Scientist: The target is a dihydrofolate reductase family protein: MGRLIVSTTVSLDGYVNDAGGSLDWAAPDEQMHAFINARLSGIGTFLFGRRLYETMRVWDEVDVSDSPAMAEFAELWAAADKIVYSSSLDSVDTARTTLERTFDADAVRAFVEASDRDVEVGGPTLAATAFGAGIVDELSVYVAPVVLGGGTRLLPDGVRFDLELVDEHRFADGTVYLSYRVR

The starting design is a 71-residue minibinder: MTPRDRLLQRLIAVLEDILEDLKGVDADKERATAKMLAKARRWFAAGNPTLEQVWEVLLFFVANESDTDWQ

In silico complex, binder last:
């Protein structure tokens, strides 16, 4: 039985980007990228909105053979199933991809429970909907050593979660990986 | 052109499409997207982008997803 996972890099004070939209503080080195890939290897399905899907599909097309970590990610991407949630996209034409018109929390919960492998939500807007519906099983964060003071929050306002720490890792640059089961 | 140059070129095309979609919709995200696009264009023009530069562009897409048409 699979789990629904939200995983991302975040500032110490809970933002996924700063107010200017810069992400230079979040760029992983090769070691951290390999660590991320190891966690992604258990993901059988990615869930996306339209724009993130349109971005990530470039991985089907480009040769990244001079970077072992990028090459590994490209293989993980190609092997995974994707579900795109969009009422405005006419169709999808990439391998292993399904288009759904709405993000139905009960249907997503049932899909995840029927899955042999884990399912990951991509993007903060879709993740906020999943958190608000109470269907997220695991929250994994790479906490960067920065306080941004503003930007887009990872977690929705007005919703409380109880968490159990199940894994952690400290990187040389001061980033801390934390994995929580959502109770 | 290196594989990283090719990847960055593709990401620039996607940033351009996203920027056009944001015009008149979300001024803060439009400005943030325009800044990332300018950085990506400079890195592409310089050639041989670092892994960190390419990854910053990819993280921007992940962090700045804003579609709600699935509601």
């Amino acid at each position: 039985m699979g789990r629904l996972i939200v995983s991302t890099t975040v500032s110490l004070d809970g933002y996924v980007n700063d107010a200017g939209g810069s992400l230079d503080w979040a760029a992983p080195d090769e070691q951290m990228h390999a660590f991320i890939n190891a966690r992604l290897s258990g993901i059988g399905t990615f869930l996306f909105g339209r724009r993130l899907y349109e971005t990530m599909r470039v991985w089907d097309e480009v040769d990244v053979s001079d970077s072992p970590a990028m090459a590994e990610f490209a293989e993980l991407w190609a092997a995974a199933d994707k579900i795109v949630y969009s009422s405005s996209l006419d169709s999808v034409d990439t391998a292993r991809t399904t288009l759904e018109r709405t993000f139905d929390a009960d249907a997503v919960r049932a899909f995840v429970e029927a899955s042999d492998r884990d399912v990951e939500v991509g993007g903060p807007t879709l993740a906020a909907t999943a958190f608000g519906a109470g269907i997220v099983d695991e929250l994994s964060v790479y906490v960067a050593p920065v306080v941004l003071g503003g930007g887009t929050r990872l977690l929705p306002d007005g919703v409380r979660f109880d968490l159990e720490l199940v894994d952690e890792h400290r990187f040389a640059d001061g980033t801390v990986y934390l994995s929580y089961r959502v109770r | 052109m290196t594989p990283r140059d090719r990847l960055l070129q593709r990401l620039i095309a996607v940033l351009e499409d996203i920027l056009e979609d944001l015009k008149g919709v979300d001024a803060d995200k439009e400005r943030a997207t325009a800044k990332m696009l300018a950085k990506a264009r400079r890195w592409f023009a310089a050639g041989n982008p670092t892994l960190e530069q390419v990854w910053e562009v990819l993280l921007f897409f992940v962090a700045n997803e804003s579609d709600t048409d699935w509601q």

How does it sit?

Colleague: Every structure and effect on binding here comes from computation, not experiment. The binder's third helix lies across target Asn17, Leu23, Thr55 and Trp59, and its first helix meets target Val58 and Glu61. Its tail loop reaches target Arg51, Ser86 and Phe103. We compare each mutant with the template, the best design so far.

Scientist: Binder Trp55, in the third helix, rests on target Ala27, Pro28 and His33, while tail Asp67 forms a salt bridge with target Arg51. What's the likely effect of glutamate in place of Trp55 and serine in place of Asp67?

Colleague: Likely no real change. Glu55 hydrogen-bonds to target His33 and Ser67 keeps a bond to the target Arg51 backbone, perhaps offsetting the lost packing and salt bridge. Neither is kept.

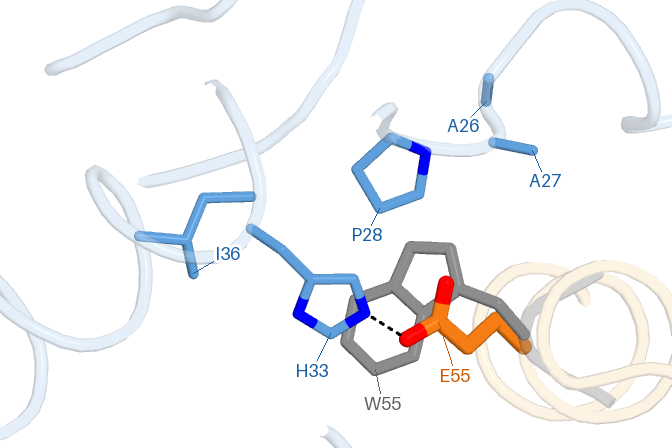
Glutamate (orange) in place of Trp55 (gray), near target Pro28 and His33 (blue). Each close-up shows one of several predicted models, with close polar atoms joined by dashes; a bond that most other predictions lack is treated as absent in the text.

Scientist: How would you classify phenylalanine in place of that same Trp55?

Colleague: Neutral, by prediction, so the template stands. The smaller ring still meets target Pro28 and His33, suggesting tryptophan's bulk is dispensable.

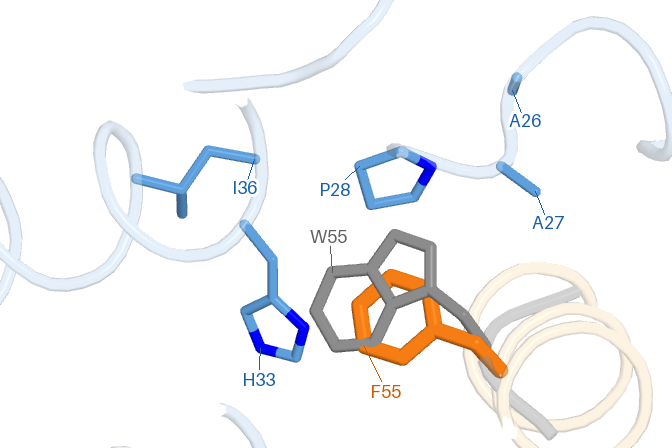
Phenylalanine in place of Trp55, near target Pro28 and His33.

Scientist: First-helix Arg4 only grazes target Asp66 and Ser67. Briefly, glutamine in place of Arg4, and binding?

Colleague: It greatly improves predicted binding and is carried forward. Gln4 settles against target Met70, and binder Leu7 gains target Trp59 and Met70. Removing a long, charged side chain may let the helix seat better.

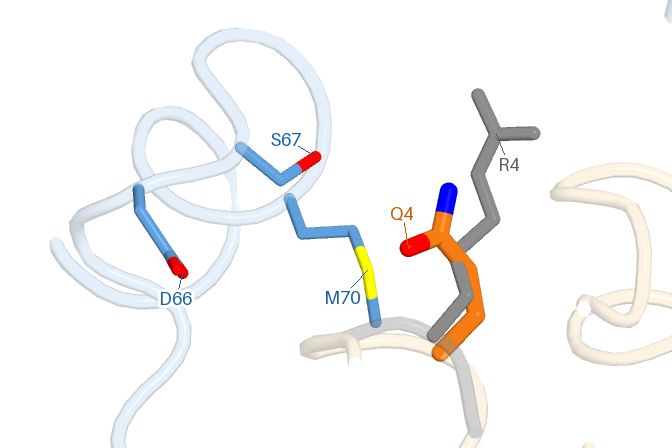
Glutamine in place of Arg4, near target Asp66, Ser67 and Met70.

Scientist: Further along that helix, Ile18 leans on target Arg51. Does glutamine in place of Ile18 retain, exceed or fall short of the template's binding?

Colleague: It is predicted to exceed it, and is kept. Gln18 preserves that contact and hydrogen-bonds to the target's Arg51 backbone and Thr55. An amide probably suits these polar partners better than a hydrocarbon.

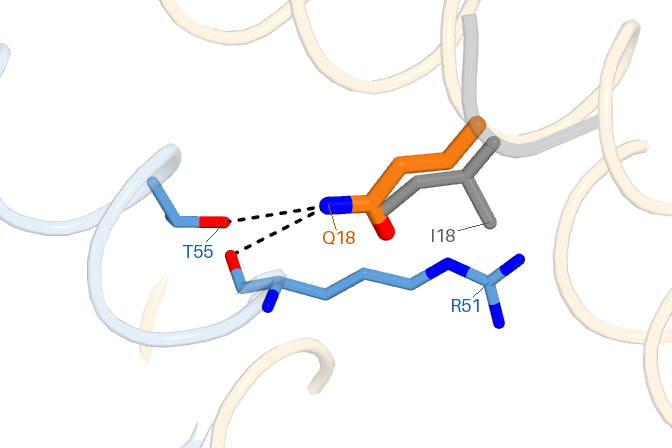
Glutamine in place of Ile18, near target Arg51 and Thr55.

Scientist: In the tail, Asp67 touches target Arg50 and Arg51, and Trp70 nestles among target Tyr85, Phe103, Thr125, Leu126 and Thr129. What affinity change is expected for tryptophan in place of Asp67 with tyrosine in place of Trp70?

Colleague: A predicted decrease, so both are dropped. Trp67 loses the bond to the target Arg51 backbone, and Tyr70 holds only target Tyr85 and Phe103. Either substitution could be loosening the tail.

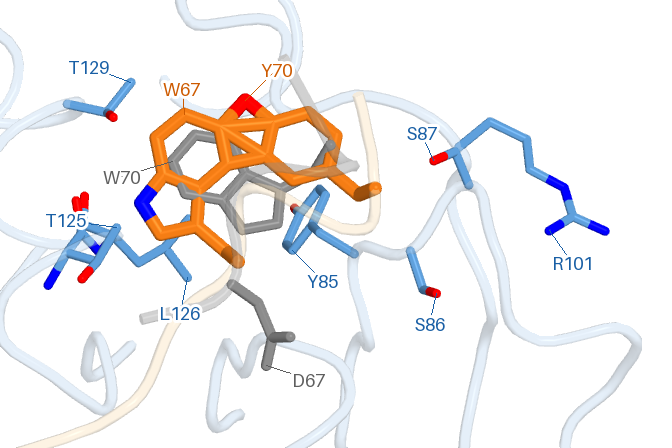
Tyrosine in place of Trp70 and tryptophan in place of Asp67, near target Tyr85 and Thr125.

Scientist: Second-helix Lys29 brushes target Thr152, and third-helix Glu52 meets target Asp29. What's the likely effect of glutamine in place of Lys29 and isoleucine in place of Glu52?

Colleague: Binding is predicted to stay about level, and neither is kept. Gln29 has no stable contact and Ile52 just skims target Ala27 and Pro28, so both positions seem peripheral.

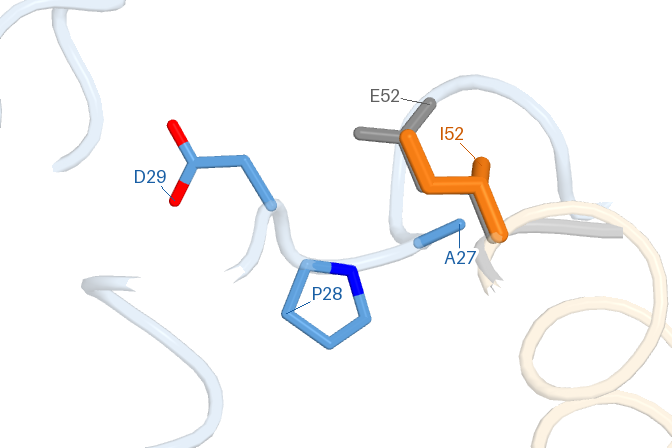
Isoleucine in place of Glu52, near target Ala27, Pro28 and Asp29.

Scientist: First-helix Leu7 contacts target Val58, Trp59, Val62 and Met70, while third-helix Asn64 hydrogen-bonds to target Asn17. Is alanine in place of Leu7 with tyrosine in place of Asn64 enhancing, neutral or detrimental?

Colleague: Enhancing, as modelled, and both enter the template. Ala7 touches only target Val58, but Tyr64 lies against target Asn17, Gly21 and Leu23 and bonds to Asp18 and Gly21 in that loop. Its reach may explain the gain, though neither substitution is isolated.

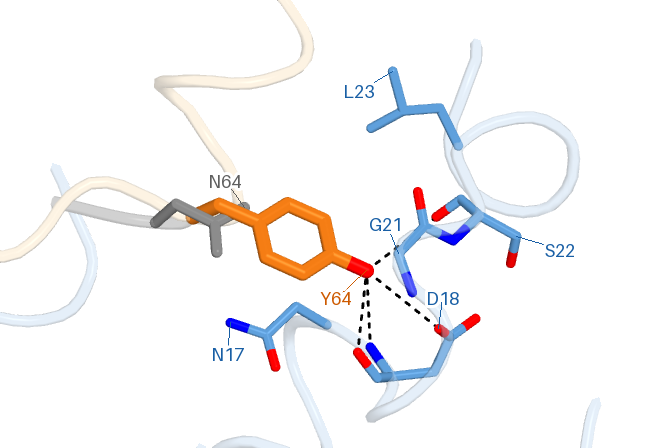
Tyrosine in place of Asn64, near target Asn17, Asp18 and Gly21.

Scientist: Third-helix Leu51 sits against target Val64 and Met70. What does tyrosine in place of Leu51 do to binding?

Colleague: It impairs predicted binding, so leucine stays. Tyr51 keeps target Met70 but trades Val64 for Ser67, suggesting the larger, more polar ring fits this hydrophobic patch less well.

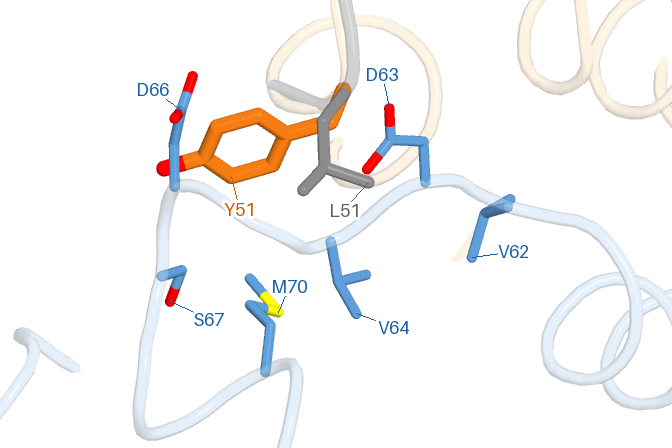
Tyrosine in place of Leu51, near target Val64, Ser67 and Met70.

Scientist: Third-helix Leu59 touches target Ala27, and binder Trp70 still lies by target Phe103. How does isoleucine in place of Leu59 with tyrosine in place of Trp70 compare with the template?

Colleague: It retains the computed binding, and the template stands. Ile59 makes little contact, while Tyr70 keeps most of tryptophan's packing and the backbone bond to target Phe103. That points to Trp67 as the likelier cause of the earlier tail mutant's loss.

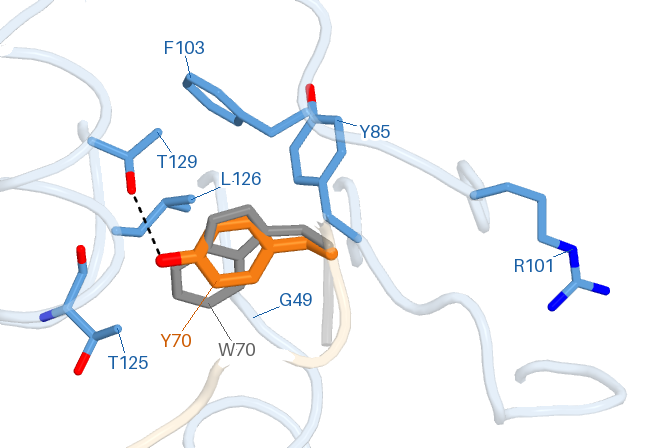
Tyrosine in place of Trp70, near target Tyr85, Phe103 and Thr129.

Scientist: First-helix Pro3 rests on target Val62 and Asp63, and binder Lys29 remains at the fringe. What change is expected from arginine in place of Pro3 and tyrosine in place of Lys29?

Colleague: None to speak of in predicted affinity, so neither is kept. Arg3 hydrogen-bonds to the target Glu61 backbone, and Tyr29 to target Asn17 and Thr152. Those bonds may merely replace bonds to water.

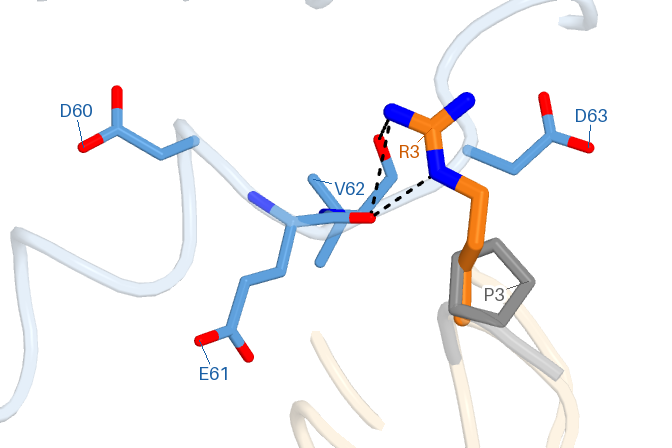
Arginine in place of Pro3, near target Glu61, Val62 and Asp63.

Scientist: Binder Leu59 meets target Ala27, and tail Ser66 bonds through its backbone to target Arg51. What's likely with valine in place of Leu59 and glutamate in place of Ser66?

Colleague: No real change is predicted, and the template stays. Val59 shifts to target Leu23, while Glu66 keeps the backbone bond, which presumably needs no particular side chain.

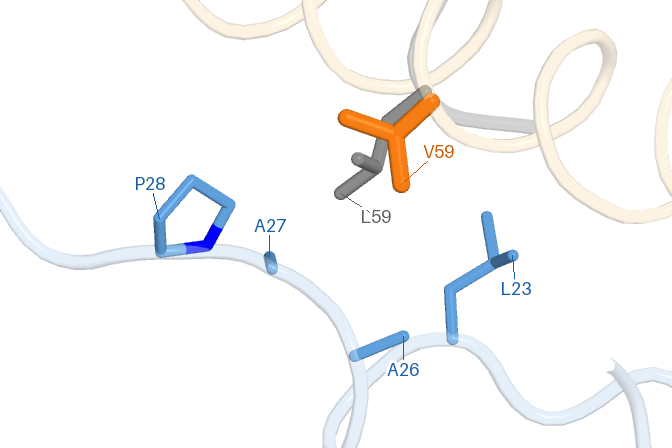
Valine in place of Leu59, near target Leu23 and Ala27.

Scientist: Tail Asp69 pairs with target Arg50 and hydrogen-bonds to target Ser86, Ser87 and Ser88. How would you classify glutamate in place of Asp69?

Colleague: Neutral in the predictions, so aspartate remains. Glu69 loses some serine contacts, but keeping the salt bridge and the remaining bonds apparently suffices.

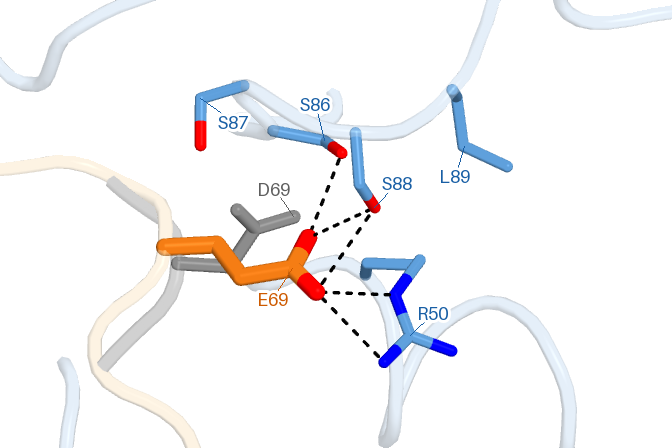
Glutamate in place of Asp69, near target Arg50, Ser86, Ser87 and Ser88.

Scientist: In the third helix, Phe61 contacts target Arg51 and Thr55, and the backbone of Ala63 bonds to target Asn17. Briefly, isoleucine in place of Phe61 with lysine in place of Ala63?

Colleague: That improves modelled binding, and both are carried forward. Ile61 keeps target Thr55, while Lys63 adds hydrogen bonds to target Thr8 and the backbones of Thr9 and Val16. Its long reach and amine plausibly suit those oxygens, though Ile61 may contribute.

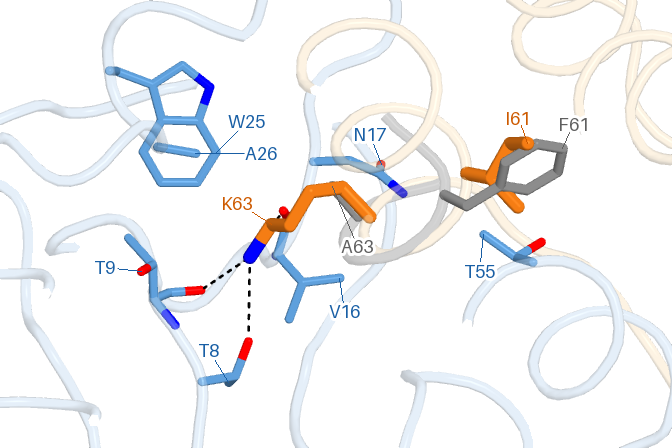
Lysine in place of Ala63 and isoleucine in place of Phe61, near target Thr8, Val16 and Thr55.

Scientist: Binder Lys63 now holds those bonds, and first-helix Val14 touches target Arg51 and Glu54. Does leucine in place of Val14 with alanine in place of Lys63 retain, exceed or fall short of the template's binding?

Colleague: It is predicted to fall short, and both are dropped. Leu14 trades target Arg51 for Thr55, and Ala63 touches target Leu23 but loses lysine's side-chain bonds. This supports a role for lysine without clearing Leu14.

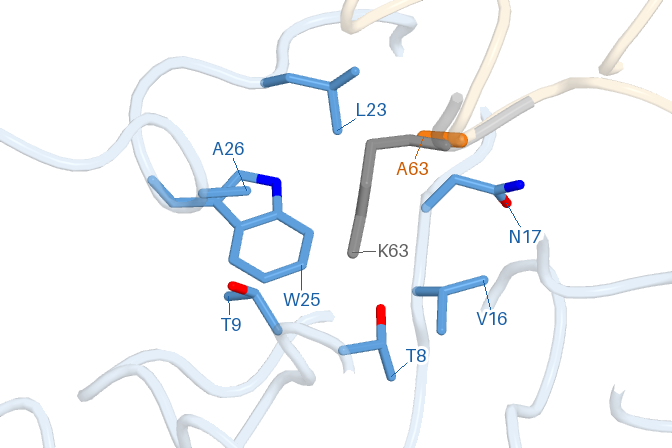
Alanine in place of Lys63, near target Thr8, Thr9 and Val16.

Scientist: Binder Ala7 touches target Val58, and Trp70 lies against target Tyr85, Phe103 and Leu126. What is expected from leucine in place of Ala7 and asparagine in place of Trp70?

Colleague: A large decrease in predicted affinity, so the template stands. Leu7 regains its former contacts, but binder Gln4 loses target Asp63, and Asn70 hardly reaches tryptophan's partners. Losing the ring probably matters most, though the mutant doesn't separate the effects.

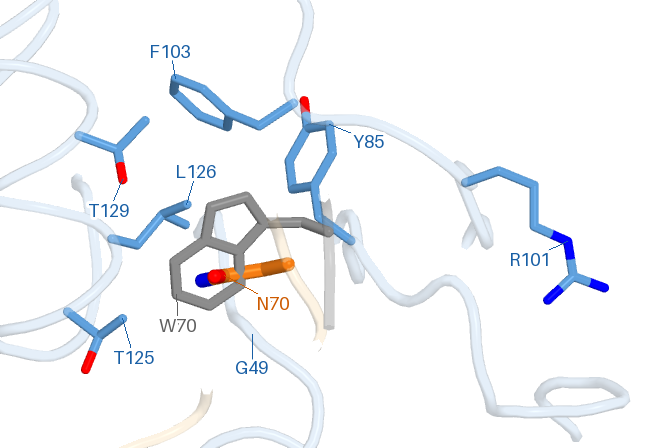
Asparagine in place of Trp70, near target Tyr85, Phe103 and Leu126.

Scientist: At that same site, what's the likely effect of histidine in place of Trp70 alone?

Colleague: Little change in computed binding, and tryptophan stays. His70 keeps most of the packing and the bonds to target Phe103 and Thr129, so a smaller aromatic ring seems sufficient.

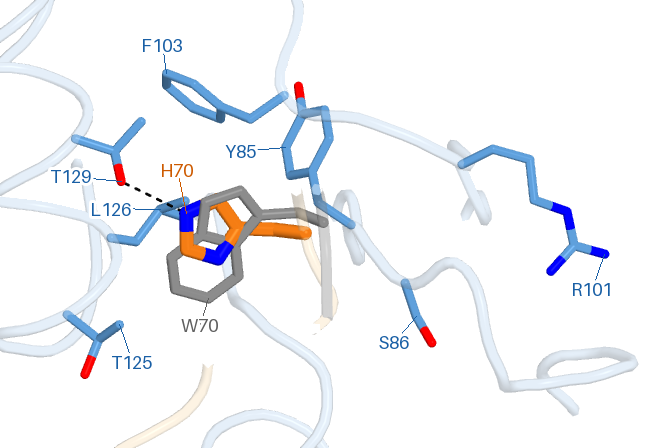
Histidine in place of Trp70, near target Tyr85, Phe103 and Thr129.

Scientist: Which design comes out best overall?

Colleague: The one carrying Gln4, Ala7, Gln18, Ile61, Lys63 and Tyr64. Its interface is confidently modelled, and its predicted binding is far better than the start's: MTPQDRALQRLIAVLEDQLEDLKGVDADKERATAKMLAKARRWFAAGNPTLEQVWEVLLFIVKYESDTDWQ

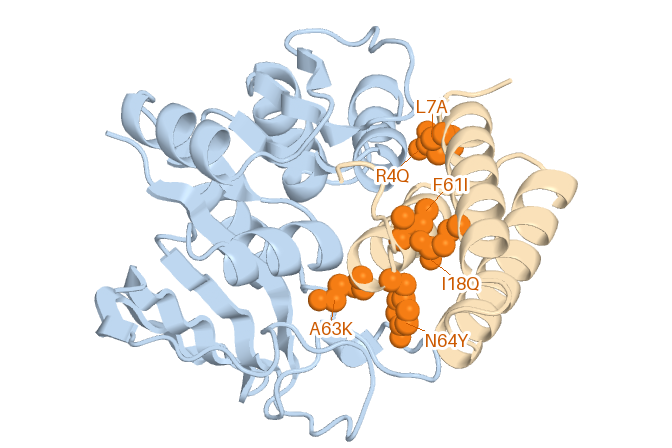
The final complex, with the target pale blue, the binder pale orange and the substituted side chains as orange spheres.

Scientist: So what does this target want from a binder?

Colleague: The predictions most clearly favor glutamine at binder positions 4 and 18, near the target's Asp63 loop and Arg51 helix respectively. They also favor long hydrogen-bonding side chains, Lys63 and Tyr64, toward target Thr8 and Asp18, although those arrive together with Ile61 and Ala7. Binder position 51 suits leucine against target Val64 and Met70. In the tail, they favor keeping an acid at 69 for target Arg50 and an aromatic ring at 70 against target Tyr85 and Phe103.

They argue against tyrosine at 51 and, less certainly because the substitutions are paired, tryptophan at 67, alanine at 63 and asparagine at 70. Binder positions 3, 29, 52, 55, 59 and 66 tolerate the alternatives tried, and extra hydrogen bonds at the fringe bring no predicted gain.